The target was a thioesterase from Gammaproteobacteria.

Target sequence: MSSASQGISPKVEQATLLFESPVLPEWIDYNGHMNDACYVIAFSQAVDGFMSLIDLNEAFREQHSVSIYTLQSMVSYLQEVSEGQNIAIKGQLLESDAKKLRLFLTMYHADTHDKLATMETLLLHMDMKIHKATPFLPHTLSLVEAIQAAHNKLETPSNAGKPISLKRI

Starting nanobody, numbered sequentially along the chain: QVQLVETGGGLVQAGGSLRLSCATSGFTSRVQNTGWYRQAPGKERELVASILPFDVIVYADSVKGRFTISRDNAKNTISLEMNSLKPDDTAVYYCNIILVGPVTTSNWGQGTQVTVSS

Modelled complex:
């Protein structure tokens, strides 16, 4: 897979960069490659990046007694990566409503632009005082709607919404 | 060290204009969001305007049509042009940037006072 040579200029400028880091020594398994659990750690940090994008970071959540719960996630592992190589995660908001976000995250090798992994995740906004789903506050919802409108211009990732199967993916 | 320095605040009569500027420095990480927030006495800090990575700009309803946010990447500055100011716009205005990295960070300036007299 070649992101640069496919003749398709990815809309990198419209997909949101949410995370970047070198692969850390503590992420490496005995084979010298990034452990599968550590991909999820990186994706979790990218989700926090998305929360910052919509003005719903940790400080805001503590102040307003709200939280973001993960309802479902699916991770696809496409390519291994070694210590010291640079990775980046970009996010696309696939759908949203007053209380939920479905976010599609793609991890790239920052230098080659090869896709390393993807995570599709369904997130729920929670009122922590009563432990129930609650609509986003108006300003957060305005940011979500603005991002949704921008991301609607992007093509849907080919593996979004696909079940785990032995069939071709 | 990340530094954000706001300038341009002051006292202005209702109907007047001010231009706020925020000089940013001390980082190599990519900027995800830039924004202006404000906090009036006894109230929570609220978003005034934000520039998202897609050239999408979001304004609070209370300032739409009167305020304009802009960014000059060559100068590393974020500006807020405030026109038709009202006494309700009186607040401390804070510049904010969100930096991408292994951990996303939210970085704030010290704030600049805007006072709109009737």
């Amino acid at each position: 897979m070649s992101s640069a040579s496919q003749g398709i200029s990815p809309k990198v400028e419209q997909a949101t960069l949410l995370f970047e880091s070198p692969v850390l020594p503590e992420w490496i398994d005995y084979n010298g490659h990034m452990n599968d659990a550590c991909y999820v750690i990186a994706f979790s940090q990218a989700v926090d990046g998305f929360m910052s994008l919509i003005d719903l970071n940790e400080a805001f959540r503590e102040q307003h007694s709200v939280s973001i719960y993960t309802l479902q996630s699916m991770v696809s592992y496409l390519q291994e990566v070694s210590e010291g190589q640079n990775i980046a995660i970009k996010g696309q908001l696939l759908e949203s409503d007053a209380k939920k976000l479905r976010l599609f995250l793609t991890m790239y090798h920052a230098d080659t632009h090869d896709k390393l992994a993807t995570m599709e995740t369904l997130l729920l906004h929670m009122d922590m005082k009563i432990h129930k789903a609650t609509p986003f506050l108006p300003h957060t919802l305005s940011l979500v709607e603005a991002i949704q409108a921008a991301h609607n211009k992007l093509e849907t990732p080919s593996n979004a919404g696909k079940p785990i199967s032995l069939k071709r993916i | 060290q990340v530094q954000l320095v706001e300038t341009g605040g002051g006292l202005v009569q209702a109907g007047g204009s001010l231009r706020l500027s925020c000089a940013t420095s001390g980082f190599t990480s990519r900027v995800q969001n830039t924004g202006w927030y404000r906090q009036a006495p006894g109230k929570e800090r609220e978003l005034v305007a934000s520039i998202l990575p897609f050239d999408v700009i979001v304004y609070a309803d209370s300032v739409k049509g009167r305020f304009t946010i802009s960014r000059d990447n060559a100068k590393n500055t974020i500006s807020l042009e405030m026109n038709s100011l009202k006494p309700d716009d009186t607040a401390v205005y804070y510049c904010n940037i969100i930096l991408v990295g292994p951990v996303t960070t939210s970085n704030w300036g010290q704030g600049t006072q805007v006072t709109v007299s009737s």

All structures and binding outcomes described here were computed predictions, and none was measured.

Trial 1 tested N33->W in CDR1, which was predicted to be strongly detrimental to binding. The binder's N33 had rested against target L53, in a helix, and hydrogen-bonded to its backbone. With tryptophan, the nanobody could no longer be placed reliably on the target. The large ring probably did not fit so close to the helix, and the starting sequence remained the working design.

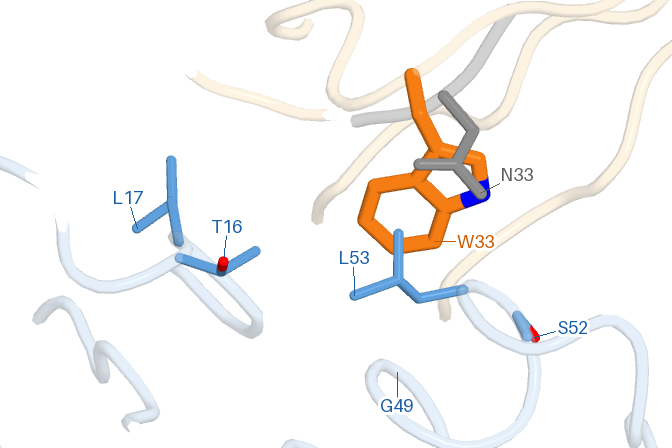
N33->W near target G49, S52 and L53, with the old side chain in gray, the new one in orange and target residues in blue. In every panel, a dashed line is a polar contact in that particular model; the description keeps to bonds found in a majority of the models.

In trial 2, with V58->L in CDR2, the target was predicted to be engaged far worse than by the working design. Valine had lain against target L143, and leucine reached S142 as well. Elsewhere, the binder's Q32 lost its hydrogen bond to the backbone of target G49. The longer side chain may have nudged the binder out of position despite touching more of the target. V58 was kept.

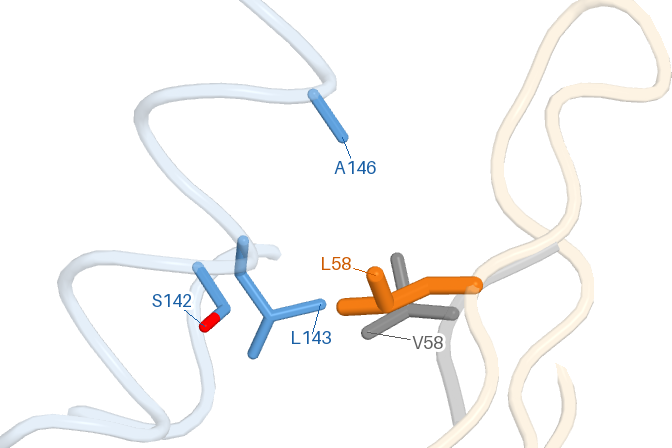
V58->L beside target S142, L143 and A146.

For trial 3, V100->A in CDR3, the model indicated severely impaired binding. The binder's V100 had nestled along the target strand at L17, L18, F19 and E20, whereas the alanine variant had no dependable bound structure. Removing the branches of valine presumably took away hydrophobic contact that anchored the loop, so the mutation was dropped.

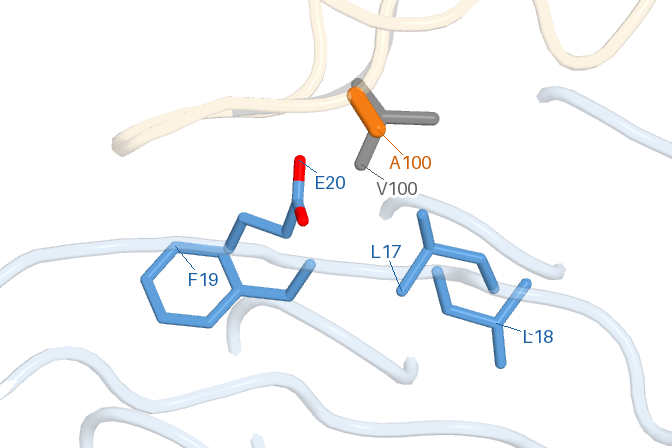
V100->A against target L17, L18, F19 and E20.

The R30->P variant of trial 4, in CDR1, was expected to bind on par with the working design. Arginine had touched target L17 and formed a salt bridge with E20. Proline contacted both residues without the charge pairing, and the binder's N33 lost its hydrogen bond to the backbone of target L53. Neither polar interaction therefore appeared essential. With nothing gained, R30 stayed.

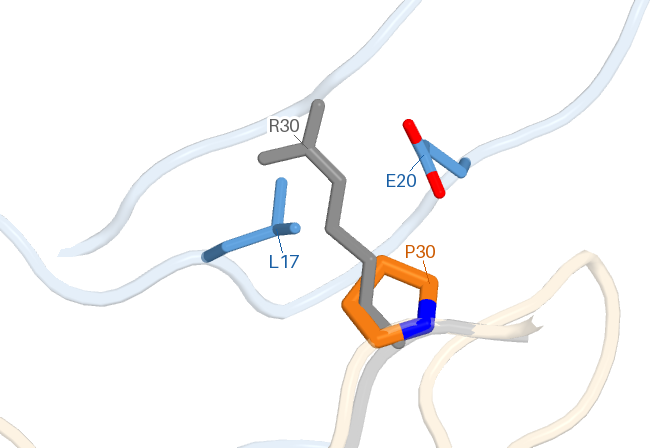
R30->P next to target L17 and E20.

In trial 5, P102->Q in CDR3 was computed to be highly detrimental. The binder's P102 had sat against target S21, and the glutamine variant gave no trustworthy arrangement of the complex. A flexible, polar residue may have been a poor substitute for the nonpolar ring, though there were no new contacts from which to judge. The mutation was discarded.

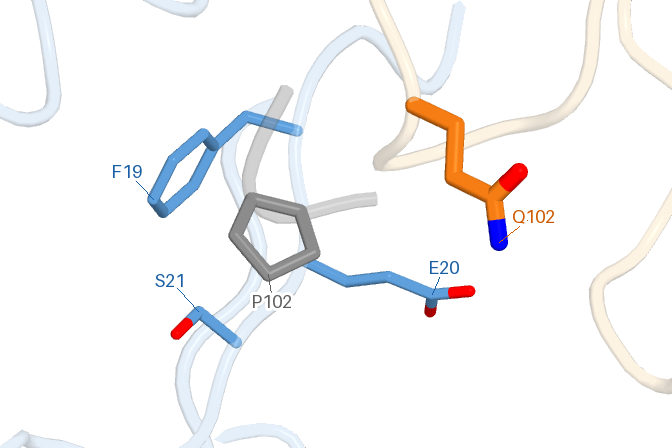
P102->Q near target F19, E20 and S21, with the variant laid onto the earlier design's pose.

With F54->D in CDR2, trial 6 was predicted to engage the target better than the working design. Phenylalanine had leaned on target Q14, while aspartate met V12 in the same loop. The binder's N33 again lost its hydrogen bond to target L53. A small, charged side chain may have suited this partly polar loop better than an aromatic ring, but no new salt bridge or hydrogen bond explained the gain. F54->D entered the working design.

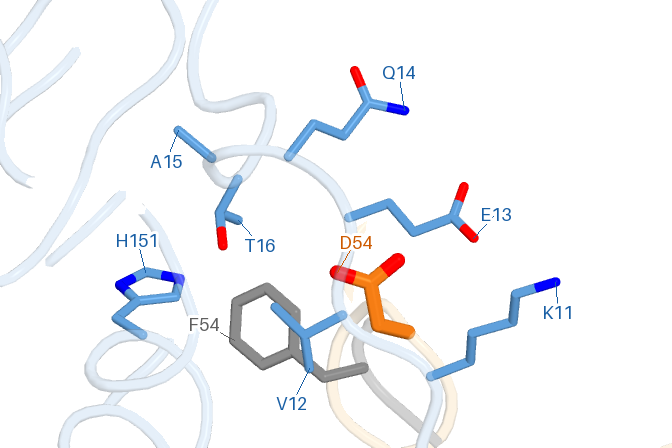
F54->D beside the target stretch from K11 to T16, including V12 and Q14.

The prediction for trial 7, V56->L in CDR2, was essentially unaltered binding. Valine and leucine both contacted target P10, in a loop, and A146, in a helix. The extra carbon seemed to be accommodated without finding a new partner, and V56 was retained.

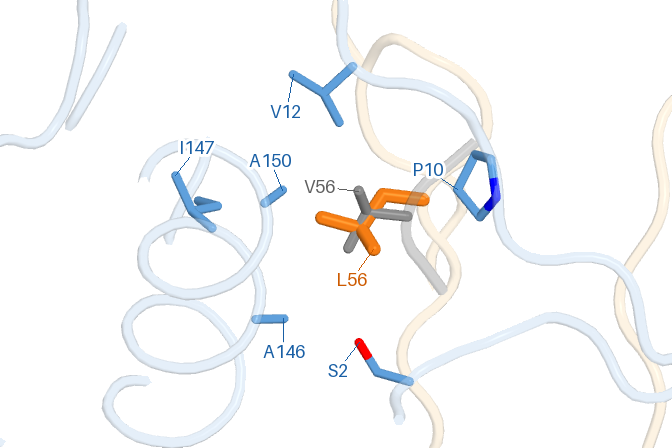
V56->L among target P10, V12, A146, I147 and A150.

The R30->K variant of trial 8 was expected to bind about as well as the working design. Lysine preserved arginine's contact with target L17 and its salt bridge with E20, and also lay against the latter. One long, positive side chain apparently served as well as the other, so the working design did not change.

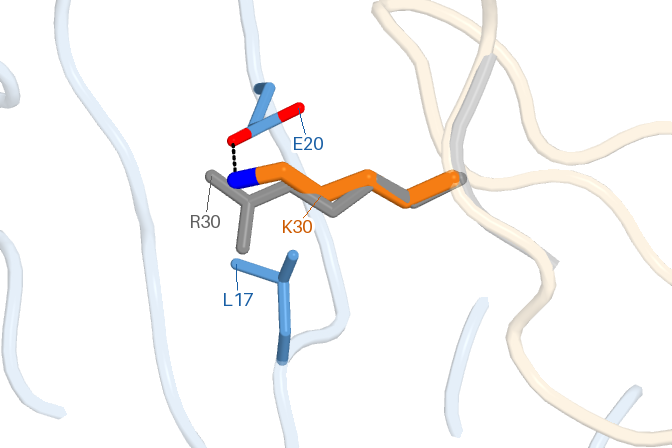
R30->K facing target L17 and E20.

In trial 9, Q32->L in CDR1 was predicted to be beneficial. Glutamine had hydrogen-bonded to the backbone of target G49 and touched L53. Leucine gave up the bond but stayed against L53, and the binder's I98 came into contact with target S52. Pairing leucine with leucine plausibly suited this helix face better than burying an amide, which has to shed water to make its hydrogen bond. Q32->L was carried forward alongside F54->D.

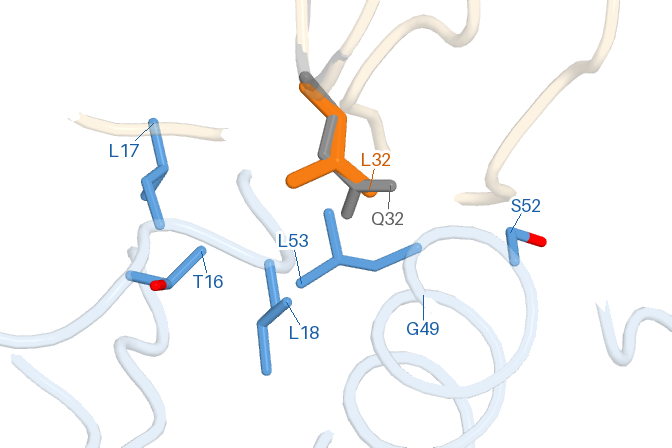
Q32->L near target L17, L18, G49, S52 and L53.

With S106->T in CDR3, trial 10 was modelled as engaging the target about as well as the working design. Serine had only grazed target N57, in a loop, whereas threonine hydrogen-bonded to it. Such a bond may do little more than replace one with water, which would account for the lack of benefit. S106 was left in place.

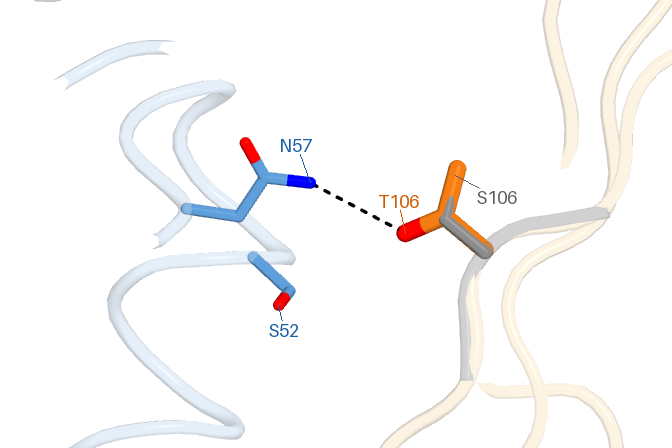
S106->T near target S52 and N57.

For trial 11, D54->P, the model indicated impaired binding. In the working design as it then stood, the binder's D54 only brushed target Q14, and proline made similarly faint contact with K11. These contacts explained little. Proline may have constrained CDR2 unfavorably or, like the original phenylalanine, lacked a useful polar character. D54 was kept.

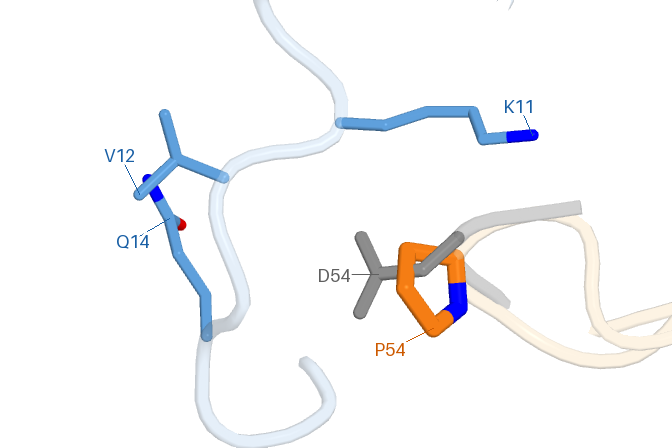
D54->P beside target K11, V12 and Q14.

The G101->A variant of trial 12, in CDR3, was expected to bind far more weakly than the working design. Both residues made only light contact with target F19 and E20, but with alanine the neighboring binder residue V100 lost touch with target L17. Glycine, whose backbone had hydrogen-bonded to that of target E20 in the starting design, probably allowed a close approach or a loop shape that even a methyl group disturbed. The mutation was rejected.

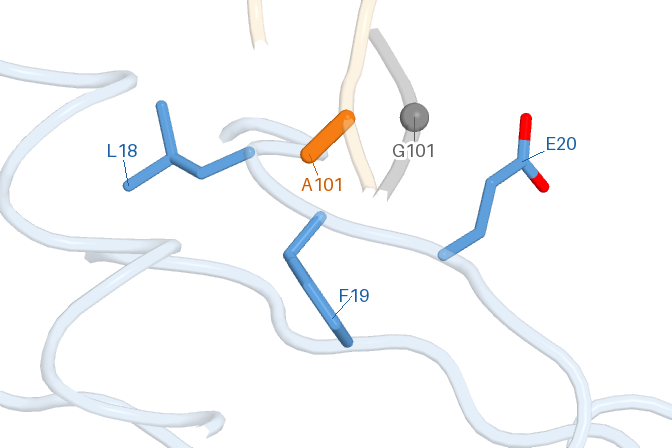
G101->A against target L18, F19 and E20.

In trial 13, P102->L was predicted to be neutral for binding. Leucine kept proline's contact with target S21, extended to F19, L24 and W27, and made a backbone-to-backbone hydrogen bond with E20. The broader contact brought no net gain, perhaps because it was offset by a loss of rigidity. Taken with the glutamine result, this suggested that a nonpolar side chain mattered more here than the ring itself. P102 stayed.

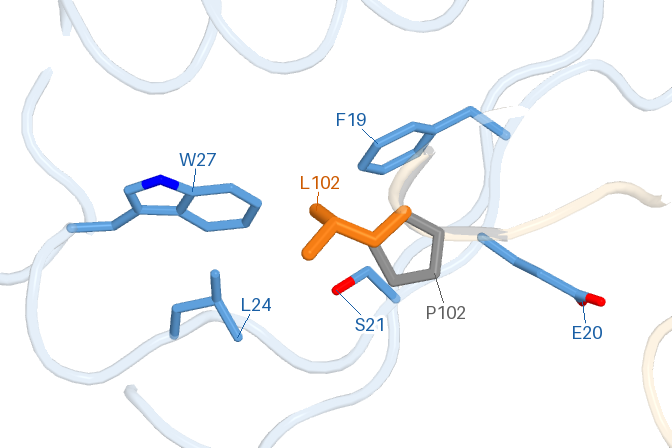
P102->L among target F19, E20, S21, L24 and W27.

With L52->F in CDR2, trial 14 was predicted to engage the target far worse than the working design. Leucine had fitted against target L143 and I147, and phenylalanine touched these and L53 too. However, the binder's V56 parted from target A146, and its V100 from target L17. The ring probably acted as a wedge between the helices and the binder, loosening contacts in both CDR2 and CDR3. L52 was retained.

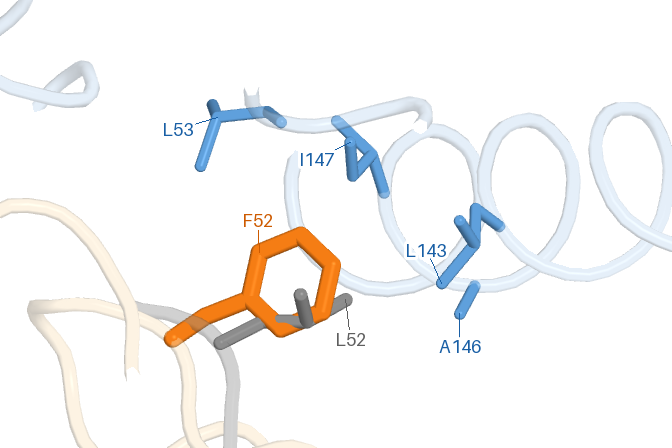
L52->F near target L53, L143, A146 and I147.

The prediction for trial 15, R30->T, was little change in binding. Threonine maintained the contact with target L17 and replaced the salt bridge to E20 with a hydrogen bond. As with proline, a positive charge seemed dispensable at this binder position. The mutation was not adopted.

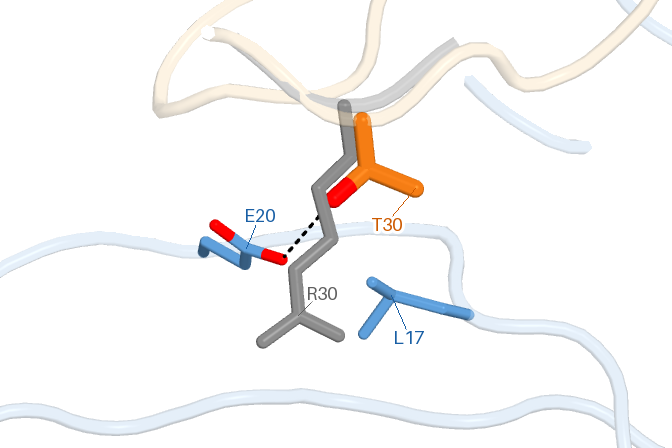
R30->T next to target L17 and E20.

The V56->I variant of trial 16 was expected to bind on par with the working design. Valine had rested on target A146, whereas isoleucine rested on A150, a turn further along the helix. Trading one small hydrophobic contact for another appeared to make no difference, and V56 remained.

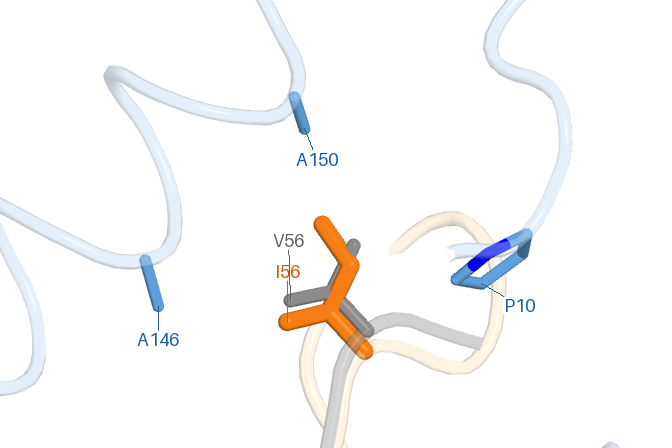
V56->I near target P10, A146 and A150.

Trial 17 returned to R30->K, now with L32 present in the binder, and it was again predicted to be neutral. Lysine lay against target L17 and E20 and kept the salt bridge that arginine had made. The change at nearby position 32 had evidently created no preference between them, so R30 was kept.

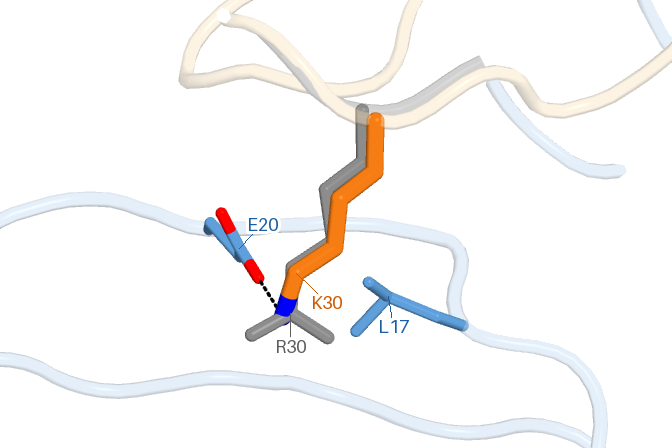
R30->K alongside target L17 and E20.

With I98->N in CDR3, trial 18 was predicted to engage the target better than the working design. Isoleucine had pressed against target S52, while asparagine scarcely reached it. A polar side chain may have been more comfortable beside the serine, or may have relieved crowding, but the contacts did not establish a cause. I98->N joined the working design.

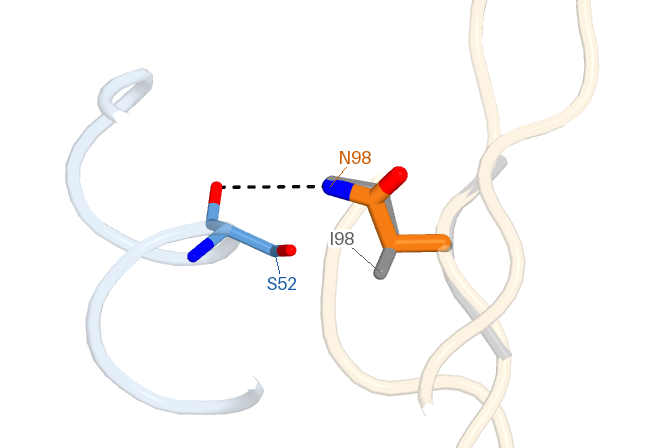
I98->N beside target S52.

The best design overall carried Q32->L/F54->D/I98->N. It was predicted to bind far better than the starting nanobody, and its interface was modelled with confidence.

Final sequence: QVQLVETGGGLVQAGGSLRLSCATSGFTSRVLNTGWYRQAPGKERELVASILPDDVIVYADSVKGRFTISRDNAKNTISLEMNSLKPDDTAVYYCNINLVGPVTTSNWGQGTQVTVSS

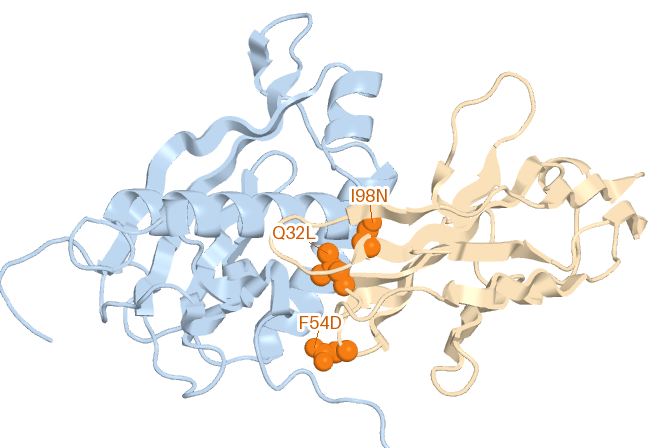
The whole final complex, with the target in pale blue, the binder in pale orange and the side chains that differ from the start as orange spheres.

Across these trials, the predictions favored a close, largely hydrophobic fit with little spare room. Along the target strand from L17 to S21, they called for valine's bulk at binder position 100, glycine at 101 for the backbone pairing with target E20, and a nonpolar proline or leucine at 102. Alanine at 100 or 101 and glutamine at 102 were all heavily disfavored.

On the helices, target L53 was best met by leucine at binder position 32 and the modest asparagine at 33, while target L143 and I147 were covered by the binder's L52, with V58 also on L143. Enlarging positions 33, 52 or 58 was predicted to be very costly, even where it added contacts. The binder's P53 lay on target T16 and L53, and framework residues Y37, E44 and L47 met target D55, H64 and L143, respectively. None of these was mutated, so their importance remained untested.

Elsewhere, the predictions preferred aspartate to phenylalanine or proline at binder position 54, by the target loop around V12, and asparagine to isoleucine at 98, by target S52. Positions 30, 56 and 106 tolerated every substitution tried, and neither the salt bridge to target E20 nor an added hydrogen bond to N57 offered a clear advantage. The predictions thus favored preserving the CDR3 contact with the strand, keeping the helix-facing side chains at their present size, and using small polar residues at 54 and 98.